# Varying a nanobody against a TetR family regulator

The target was a TetR family transcriptional regulator from Actinomycetes.

Target sequence: MSAVGPSTKRYPKGEAKRQEILSAALTVLERDGEAGASMRVIAKEAGISLAGLMHYFPTRDVLLTEIQRDADAKVEELYGNSIAEIDPGELLAQAMLDKARKPGSGTVYLSLAAAAAVDPAHPAGVYLRDRYEKIRALIADYVRNRQADARVPAHVDPDFVATALIAAADGIQIQWMSDPSIDMGAHMRRVWERLLT

Starting nanobody sequence: QVQLQESGGGLVQAGGSLRLSCAASGYTFKFRAMGWYRQAPGKEREFVAAIKSSGSTKYADSVKGRFTISRDNAKNTVYLQMNSLKPEDTAVYYCAAASLFSSTSFDYWGQGTQVTVSS

A model of the two together, with the target as the first chain:
């Protein structure tokens, strides 16, 4: 159900148009899937010319990268520093269940990650590397704090846990995309539990 | 999984008040934006009110000053206090929860509770 409340945020003129385009792109992705989300279709959905779209986002790869960047910025705005207090296993499990209800957006992240892995010049490359580093740091810090509280054994390697948890989330999501009977939430919670022993 | 169940609807005379409640399940309730929408017969579902995890609120113009959204994170519950009710407020009221990483898209919905305001 598309039920948008009024935005609390006022954007500069160019930023407002940019946000309209990003919103239109998400609509196309959810309606038509990533394969159907060409620049031409997105421009039509946004009510602008292809040239107008390309003024803001020169390529599809740039547009998809900015979709991911904008999504991360909105998470930061909503949660700020409090995200570090959320149990990472529960956070990832629930986020994957949320994505399962809107599979088009989940495809964007994994598509970008795969493309950036094989193309050093991909516009998402630096962004995704920095994003992985940030997420690993958050998870590792959570584990260290639980070790300080004696809630997680001292022998557990926080950096390994962080890397493994993210890898499991990515890998489970990939498998789910071809077999939706996989219970992503249950698997994520079990992996998390095992990594902390 | 987020599950939402509304209660508190009913029949009320114009000028009266009702308080709707929405019980939510799940560990992540306190991190989600919550909202109320309504749908009158033959009309599109329309926004009524929203409350962010921060406590920040927004209201449709038609209900400002009459309706108040609030949340109790300890009880996993969101409320809609509806005062000075008018016949045009008659609708099925739906509780909604946002996806965890989206404040502008409500992806989880309750089954709705009927509010009928008689003149």
């Amino acid at each position: 159900m598309s039920a948008v409340g009024p935005s609390t945020k006022r954007y500069p003129k160019g930023e407002a148009k940019r946000q309209e385009i990003l919103s239109a792109a998400l609509t196309v992705l959810e309606r038509d899937g990533e394969a159907g989300a060409s620049m031409r279709v997105i421009a039509k959905e946004a009510g602008i010319s292809l040239a107008g779209l390309m003024h803001y986002f020169p390529t599809r790869d740039v547009l998809l990268t900015e979709i991911q960047r904008d999504a991360d910025a909105k998470v930061e705005e909503l949660y700020g520093n409090s995200i570090a207090e959320i149990d990472p296993g529960e956070l990832l499990a629930q986020a994957m269940l949320d994505k399962a209800r809107k599979p088009g957006s989940g495809t964007v992240y994994l598509s970008l990650a795969a493309a950036a892995a094989v193309d050093p010049a991909h516009p998402a490359g630096v962004y995704l590397r920095d994003r992985y580093e940030k997420i690993r740091a958050l998870i590792a810090d959570y584990v260290r704090n639980r070790q300080a509280d004696a809630r997680v054994p001292a022998h557990v390697d926080p950096d390994f846990v962080a890397t493994a948890l993210i890898a499991a989330a990515d890998g489970i999501q990939i498998q789910w995309m071809s077999d939706p009977s996989i219970d992503m939430g249950a698997h994520m919670r079990r992996v998390w539990e095992r990594l902390l022993t | 999984q987020v599950q939402l169940q509304e209660s508190g609807g009913g029949l009320v005379q114009a000028g009266g008040s009702l308080r709707l409640s929405c019980a939510a399940s799940g560990y992540t309730f306190k991190f989600r934006a919550m909202g109320w929408y309504r749908q009158a017969p033959g009309k599109e579902r329309e926004f009524v009110a929203a409350i962010k995890s921060s406590g920040s609120t927004k209201y449709a113009d038609s209900v400002k000053g009459r309706f108040t959204i609030s949340r109790d994170n300890a009880k996993n519950t969101v409320y809609l206090q509806m005062n000075s009710l008018k016949p045009e407020d008659t609708a099925v009221y739906y509780c909604a929860a946002a996806s965890l990483f989206s404040s502008t898209s409500f992806d989880y919905w309750g089954q709705g509770t009927q509010v009928t305001v008689s003149s």

The structures and the effects of each sequence change were all predicted by computer, not measured.

## Candidate 1: Asp107Tyr

The starting nanobody served as the first template, the best design so far, on which each candidate was built. Its Asp107, in the CDR3 loop, made a salt bridge with target Lys102 and a backbone hydrogen bond to target Arg101.

The prediction flagged Asp107Tyr as a possible affinity loss. The candidate had no reliable pose on the target, so its contacts could not be read, though losing the charge pair may have mattered in this template.

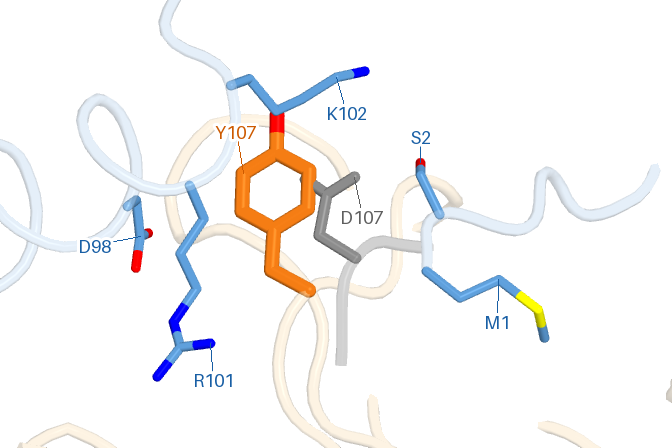
Asp107Tyr, with the old side chain in gray, the new one in orange, and target residues including Asp98, Arg101 and Lys102 in blue. The close-ups each come from a single predicted structure, whose polar contacts are dashed; the text goes by what most predictions agree on, which may be fewer bonds.

## Candidate 2: Phe31Asn/Leu100Arg

Phe31, in the binder's CDR1, rested against target Tyr79 and Ile86. Leu100, in CDR3, touched target Gln94 and made backbone hydrogen bonds to target Tyr79 and Asp98.

The model said Phe31Asn/Leu100Arg weakened the interface, and it could not place the binder with confidence. Both mutations put polar groups where hydrophobic ones had met the target, a plausible cost that this candidate could not divide between them.

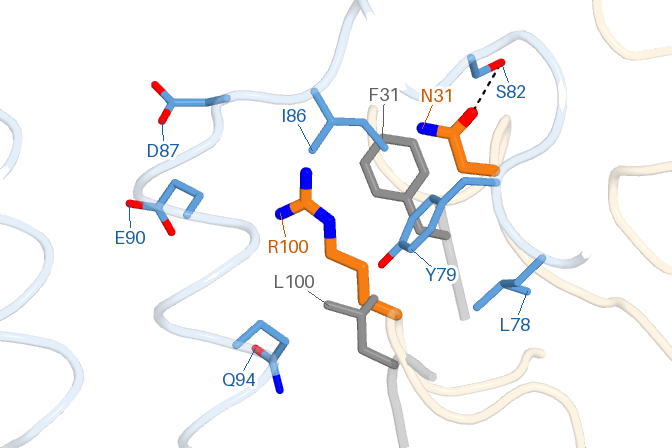
Phe31Asn/Leu100Arg, with target residues including Tyr79, Ile86 and Gln94.

## Candidate 3: Lys52Asn

Lys52, in the binder's CDR2, had no consistent contact with the target. The Lys52Asn candidate was built from the template and was predicted to be the weaker binder. No dependable pose emerged, and the contacts did not explain the loss.

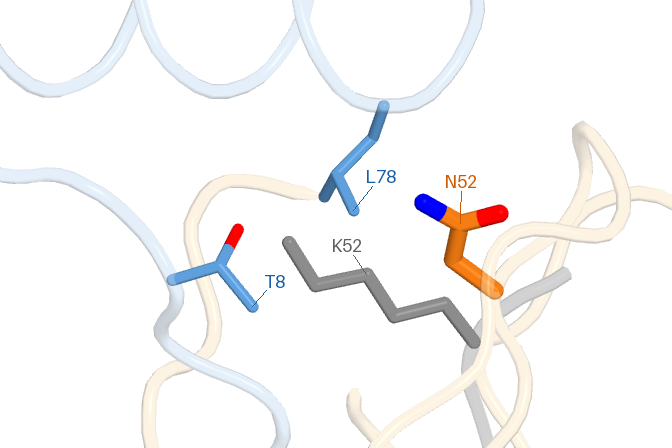
Lys52Asn, shown with target Thr8 and Leu78.

## Candidate 4: Lys58Asp

Lys58Asp reversed the charge of a CDR2 residue that hydrogen-bonded to the backbone of target Pro6. Predicted affinity stayed roughly level, and the template was kept.

Asp58 only grazed target Pro6 and Thr8, while binder Asp107 gained a hydrogen bond to target Ser2, and binder Trp109 one to the backbone of target Met1. Contacts with the target's N-terminal stretch may have been interchangeable, or simply worth little.

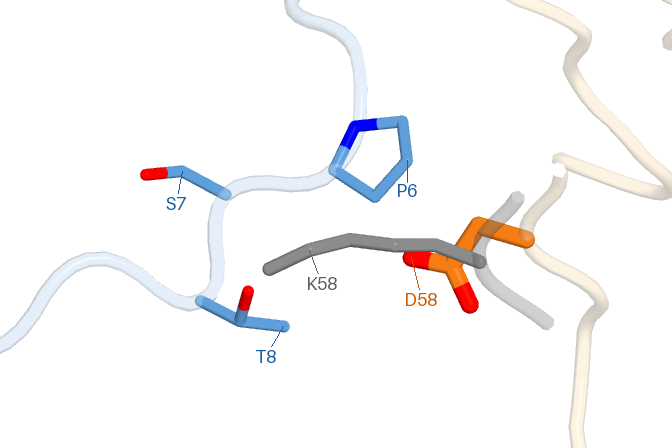
Lys58Asp, with target Pro6, Ser7 and Thr8.

## Candidate 5: Phe31Asn

Here Phe31Asn came alone, replacing the binder ring that lay against target Tyr79 and Ile86 with a small amide. Afterward, the binder was expected to hold the target more loosely than the template did.

Its placement was uncertain, but asparagine is probably too short and polar to cover those two hydrophobic side chains. This mutation was enough for a predicted loss without Leu100Arg.

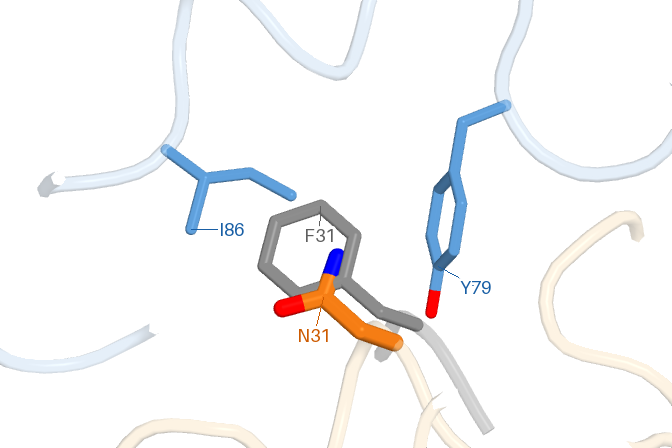
Phe31Asn, with target Tyr79 and Ile86.

## Candidate 6: Phe31Met/Phe101Arg

Consider next two binder aromatics: Phe31, on target Tyr79 and Ile86, and CDR3's Phe101, nestled against target Val75, Leu91 and Ala95. Phe31Met/Phe101Arg hurt predicted binding and left no trustworthy pose.

Methionine remains hydrophobic, whereas arginine would bring a charge to a nonpolar helical surface. That made Phe101Arg the likelier cause, although neither mutation was tested alone.

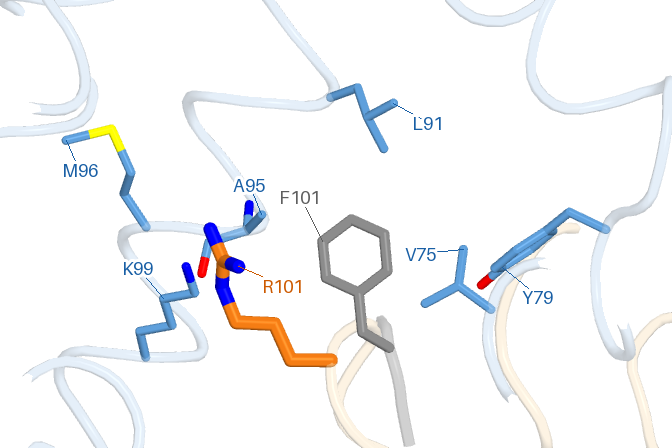
Phe101Arg, with the candidate laid onto the template's pose and target residues including Val75, Leu91 and Ala95.

## Candidate 7: Leu100Thr/Tyr108Trp

Both of these CDR3 residues hydrogen-bonded to target Asp98, Leu100 through its backbone. Leu100 also touched target Gln94, and Tyr108 leaned on target Asp98 and Arg101.

Leu100Thr/Tyr108Trp drew a computed flag for possibly lower affinity, with no convincing pose. Threonine offers less nonpolar surface than leucine, and tryptophan is bulkier than tyrosine and lacks its hydroxyl. Either could have spoiled the fit around target Asp98.

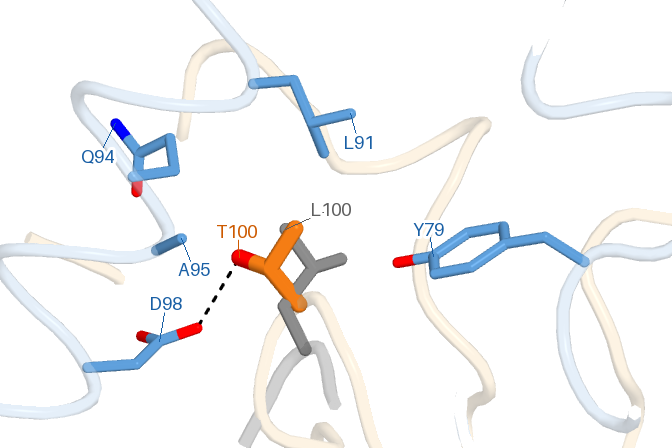
Leu100Thr, with target residues including Tyr79, Gln94 and Asp98.

## Candidate 8: Arg32Lys

Arg32, in the binder's CDR1, formed a salt bridge with target Asp98. According to the model, Arg32Lys weakened the interface, and the binder's position became unclear.

Lysine keeps the positive charge, so charge alone seemed insufficient. Arginine reaches farther, and its flat guanidinium group can donate several hydrogen bonds in a geometry well suited to a carboxylate.

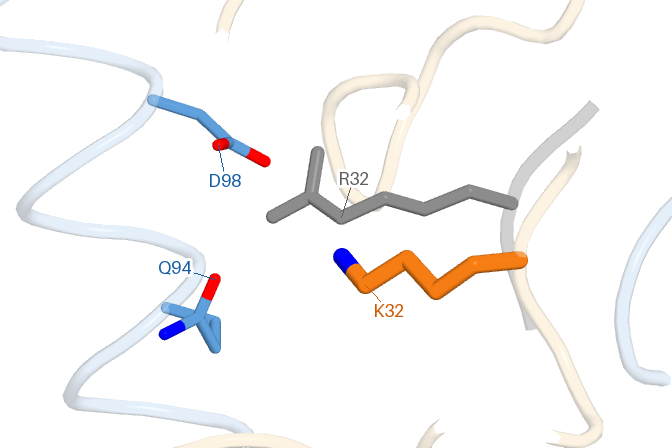
Arg32Lys, with target Gln94 and Asp98.

## Candidate 9: Phe31Leu

Binder Phe31 sat against target Tyr79 and Ile86, with a backbone hydrogen bond to that tyrosine. Built from the template, the Phe31Leu candidate was predicted to be the stronger binder, and it became the new template.

Leu31 kept all those contacts. Binder Phe101 picked up target Ile83, while binder Gln1 and Tyr27 lost hydrogen bonds to target Gln94 and Asp87, respectively. Leucine probably supplied the hydrophobic surface this patch needed, in a shape easier to accommodate than a ring.

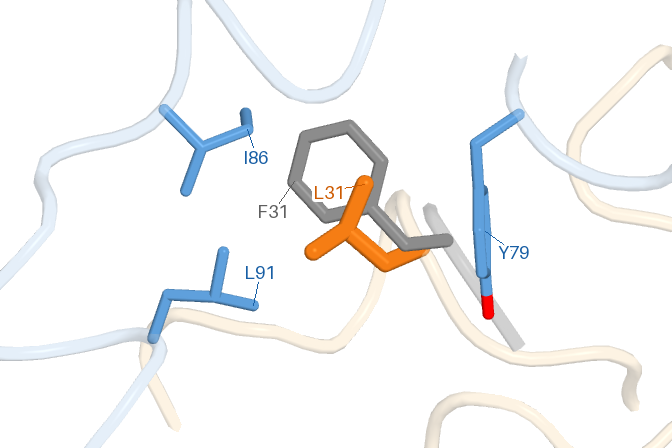
Phe31Leu, with target Tyr79, Ile86 and Leu91.

## Candidate 10: Phe106Met

Phe106, in CDR3, lay against target Ala3 and Val4. With Phe106Met, predicted affinity rose above the template's, and the mutation was carried forward alongside Leu31.

Met106 itself made no lasting target contact, but the pose shifted. Binder Phe101 traded target Tyr79 and Ile83 for Asp98 and Lys99. Relative to the previous template, binder Leu100 gained a backbone hydrogen bond to target Tyr79, and binder Ser99 left target Asp98. The benefit was probably indirect, with a more flexible side chain letting CDR3 settle differently.

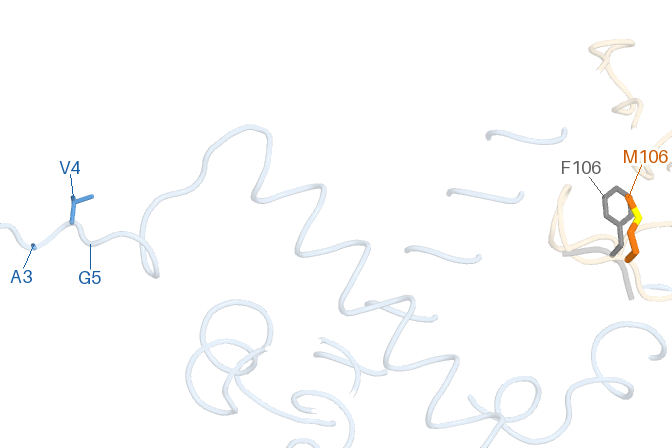
Phe106Met, with target Ala3, Val4 and Gly5.

## Candidate 11: Asp107Gly

In the updated template, binder Asp107 rested on target Arg101 and hydrogen-bonded to it through the backbone. After Asp107Gly, the modelled hold on the target was far looser, and no reliable pose remained.

Glycine can still make backbone hydrogen bonds, but it has no side chain to pack and may have left the loop too mobile.

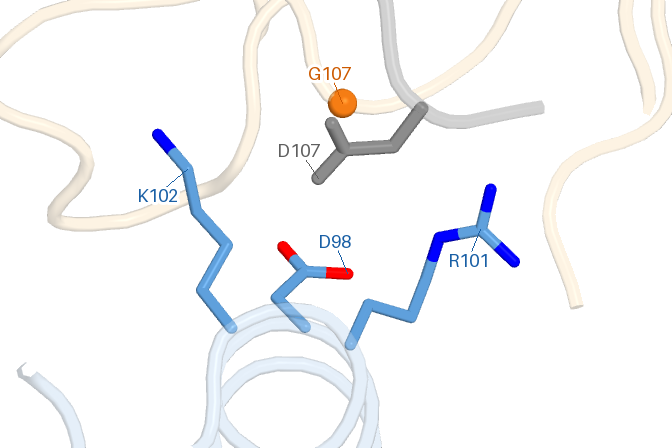
Asp107Gly, with target Asp98, Arg101 and Lys102.

## Candidate 12: Ser105Asp/Asp107Tyr

Now take two CDR3 residues together: Ser105, which hydrogen-bonded to target Lys102, and Asp107, which sat on target Arg101. Ser105Asp/Asp107Tyr helped predicted binding, and both mutations joined the template.

Tyr107 kept the backbone bond and lay across both Asp98 and Arg101 of the target, while Asp105 only brushed target Lys102. The ring may have added packing while Asp105 preserved a negative charge near the lysine. Asp107Tyr alone had fared worse in the starting design, where it removed a salt bridge that was already absent here. Either the partner mutation or the changed template could explain the difference.

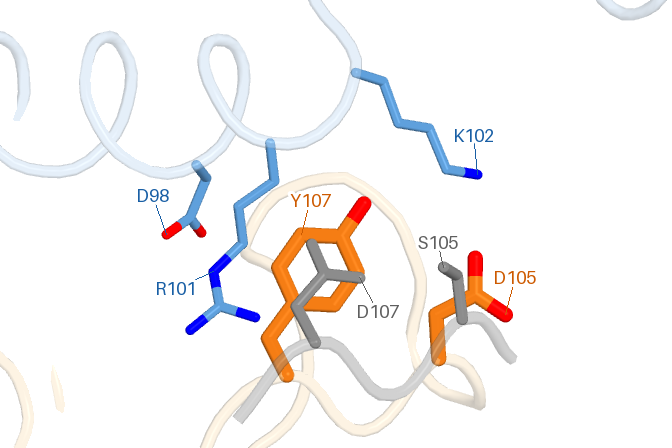
Ser105Asp/Asp107Tyr, with target Asp98, Arg101 and Lys102.

## Candidate 13: Arg32Ser

By now, binder Arg32 hydrogen-bonded to target Gln94 as well as pairing with target Asp98. The prediction flagged Arg32Ser for a possible large affinity loss.

The binder could not be placed with any certainty. Serine is short and uncharged, so it presumably could neither replace the salt bridge nor span the two partners.

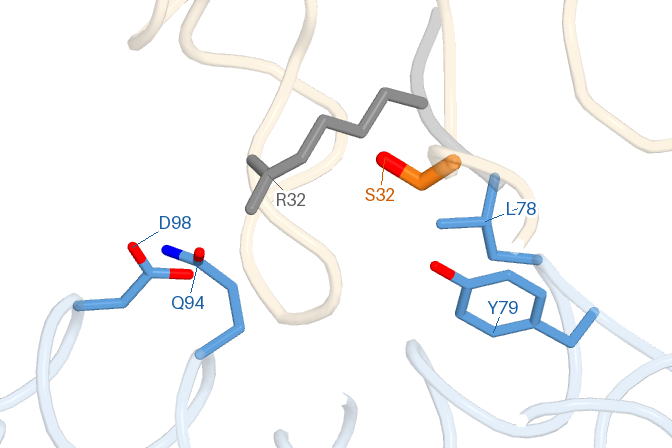
Arg32Ser, with target Leu78, Tyr79, Gln94 and Asp98.

## Candidate 14: Leu31Phe

Leu31Phe restored the starting residue where binder Leu31 touched target Tyr79 and Ile86. The model indicated a weaker interface.

Phe31 kept target Ile86 but lost Tyr79, and binder Lys30 lost its salt bridge with target Glu85. Binder Tyr27 gained contacts with target Ile86 and Asp87, apparently without making up the difference. Leucine had now outperformed phenylalanine in two backgrounds, suggesting that the ring fitted this patch less well.

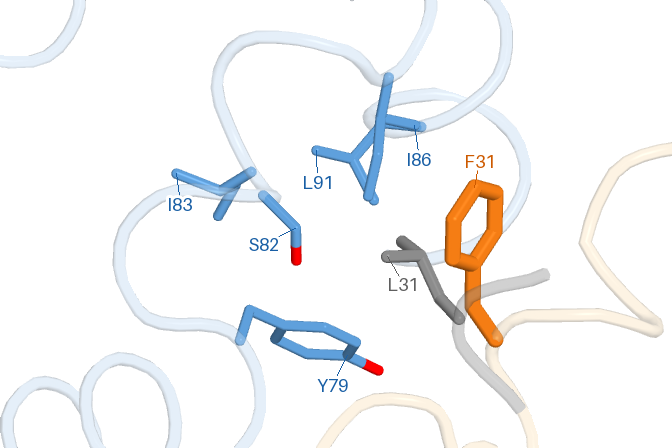
Leu31Phe, with target residues including Tyr79, Ile83 and Ile86.

## Candidate 15: Arg32Tyr/Tyr107Ser

Binder Arg32 engaged target Gln94 and Asp98, while binder Tyr107 covered target Asp98 and Arg101. Made from the template, the Arg32Tyr/Tyr107Ser candidate was predicted to be much the weaker binder.

It had no credible pose. Removing a charge partner and a packing ring together probably left target Asp98 poorly engaged, though the share of each mutation was unknown.

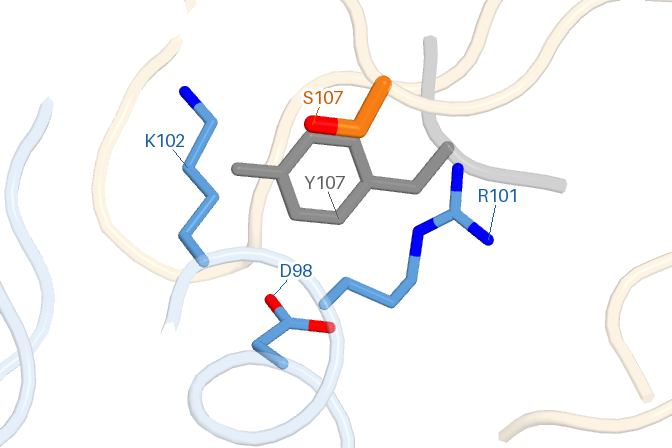
Tyr107Ser, with target Asp98, Arg101 and Lys102.

## Candidate 16: Ser53Trp

Ser53, in CDR2, made only glancing contact with target Leu78. With Ser53Trp, expected affinity sank far below the template's.

The binder shifted, and Trp53 met target Ala137. Binder Lys30 lost its salt bridge with target Glu85, and binder Arg32 its hydrogen bond to target Gln94. The large indole probably did not fit the original arrangement and found room at the expense of CDR1.

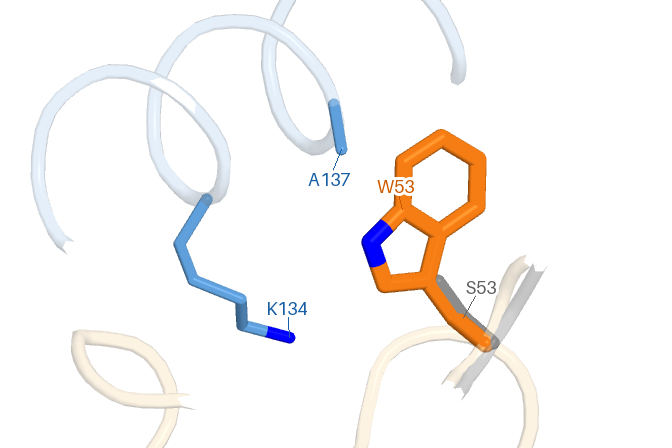
Ser53Trp, with the template laid onto the candidate's pose and target Lys134 and Ala137 shown.

## Candidate 17: Arg32Glu/Ser103Arg

Binder Arg32 bonded to target Gln94 and Asp98, while Ser103, in CDR3, skimmed target Leu78. After Arg32Glu/Ser103Arg, the binder was predicted to grip far more loosely than the template, and its pose was unresolved.

Glu32 would face target Asp98 with a like charge, probably turning attraction into repulsion. A bulky Arg103 may have added to the cost, but its effect was not isolated.

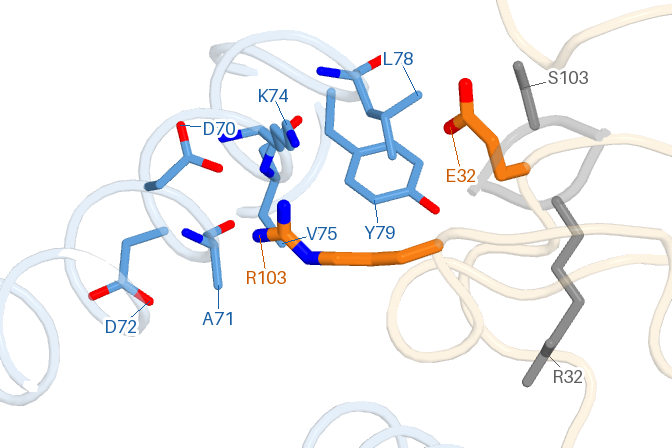
Arg32Glu/Ser103Arg, with the candidate laid onto the template's pose and target residues including Val75, Leu78 and Tyr79.

## Candidate 18: Thr28Asp/Leu100Phe

Consider binder Thr28, in CDR1, which touched target Leu91 and Gln94, and binder Leu100, which lay along target Gln94, Ala95 and Asp98. Thr28Asp/Leu100Phe hurt predicted binding, so the template stayed.

In a shifted pose, Asp28 sat close to the like charge of target Glu90. Phe100 reached target Tyr79, Ile86 and Leu91 and kept the backbone bond to Asp98, but lost the one to Tyr79. Binder Tyr27 and Lys30 also parted from target Glu90 and Glu85, respectively. Repulsion, extra bulk or both could have been responsible.

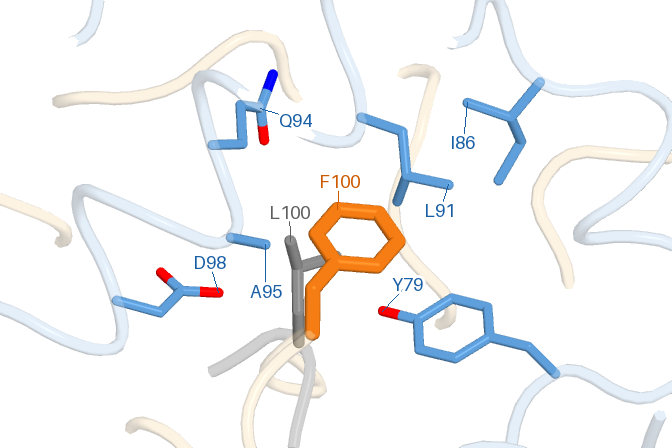
Leu100Phe, with target residues including Tyr79, Leu91, Gln94 and Asp98.

## Phe31Leu/Ser105Asp/Phe106Met/Asp107Tyr in the complex

The best design overall was candidate 12, which carried these four mutations and was predicted to bind far better than the starting nanobody.

Final sequence: QVQLQESGGGLVQAGGSLRLSCAASGYTFKLRAMGWYRQAPGKEREFVAAIKSSGSTKYADSVKGRFTISRDNAKNTVYLQMNSLKPEDTAVYYCAAASLFSSTDMYYWGQGTQVTVSS

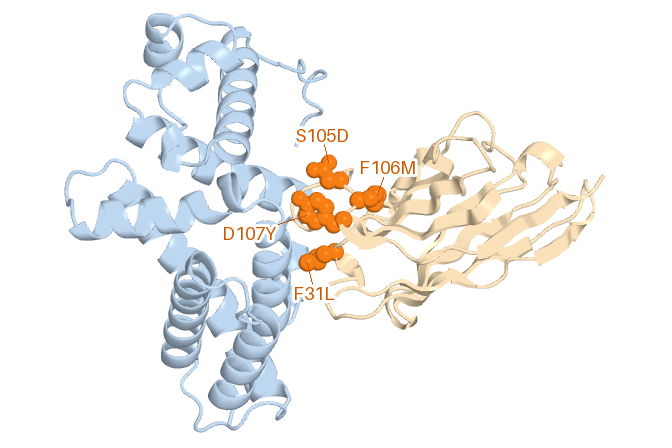
The whole final complex, with the target in pale blue, the binder in pale orange and the side chains that differ from the start as orange spheres.

## What this target wants from a binder

The predictions favored an interface in which CDR1 and CDR3 converged on the target's helical Asp98. Binder Arg32 supplied its salt bridge, Leu100 and Tyr108 hydrogen-bonded to it, and Phe101 and Tyr107 packed around it. Every candidate that replaced Arg32 fared worse, even with lysine.

Nearby, the predictions favored hydrophobic side chains of suitable size. Leucine did best at binder position 31, against target Tyr79 and Ile86, while neighboring Lys30 paired with target Glu85. Binder Leu100, Phe101 and Tyr108 looked worth keeping, although they were changed only in double mutants. Methionine was preferred to phenylalanine at 106, and tyrosine at 107 was favored together with Asp105 in the later template.

The predictions argued against asparagine at binder positions 31 and 52, glycine at 107 and tryptophan at 53. More tentatively, they disfavored acidic residues facing target Glu90 or Asp98, and arginine at the hydrophobic binder positions 100 and 101.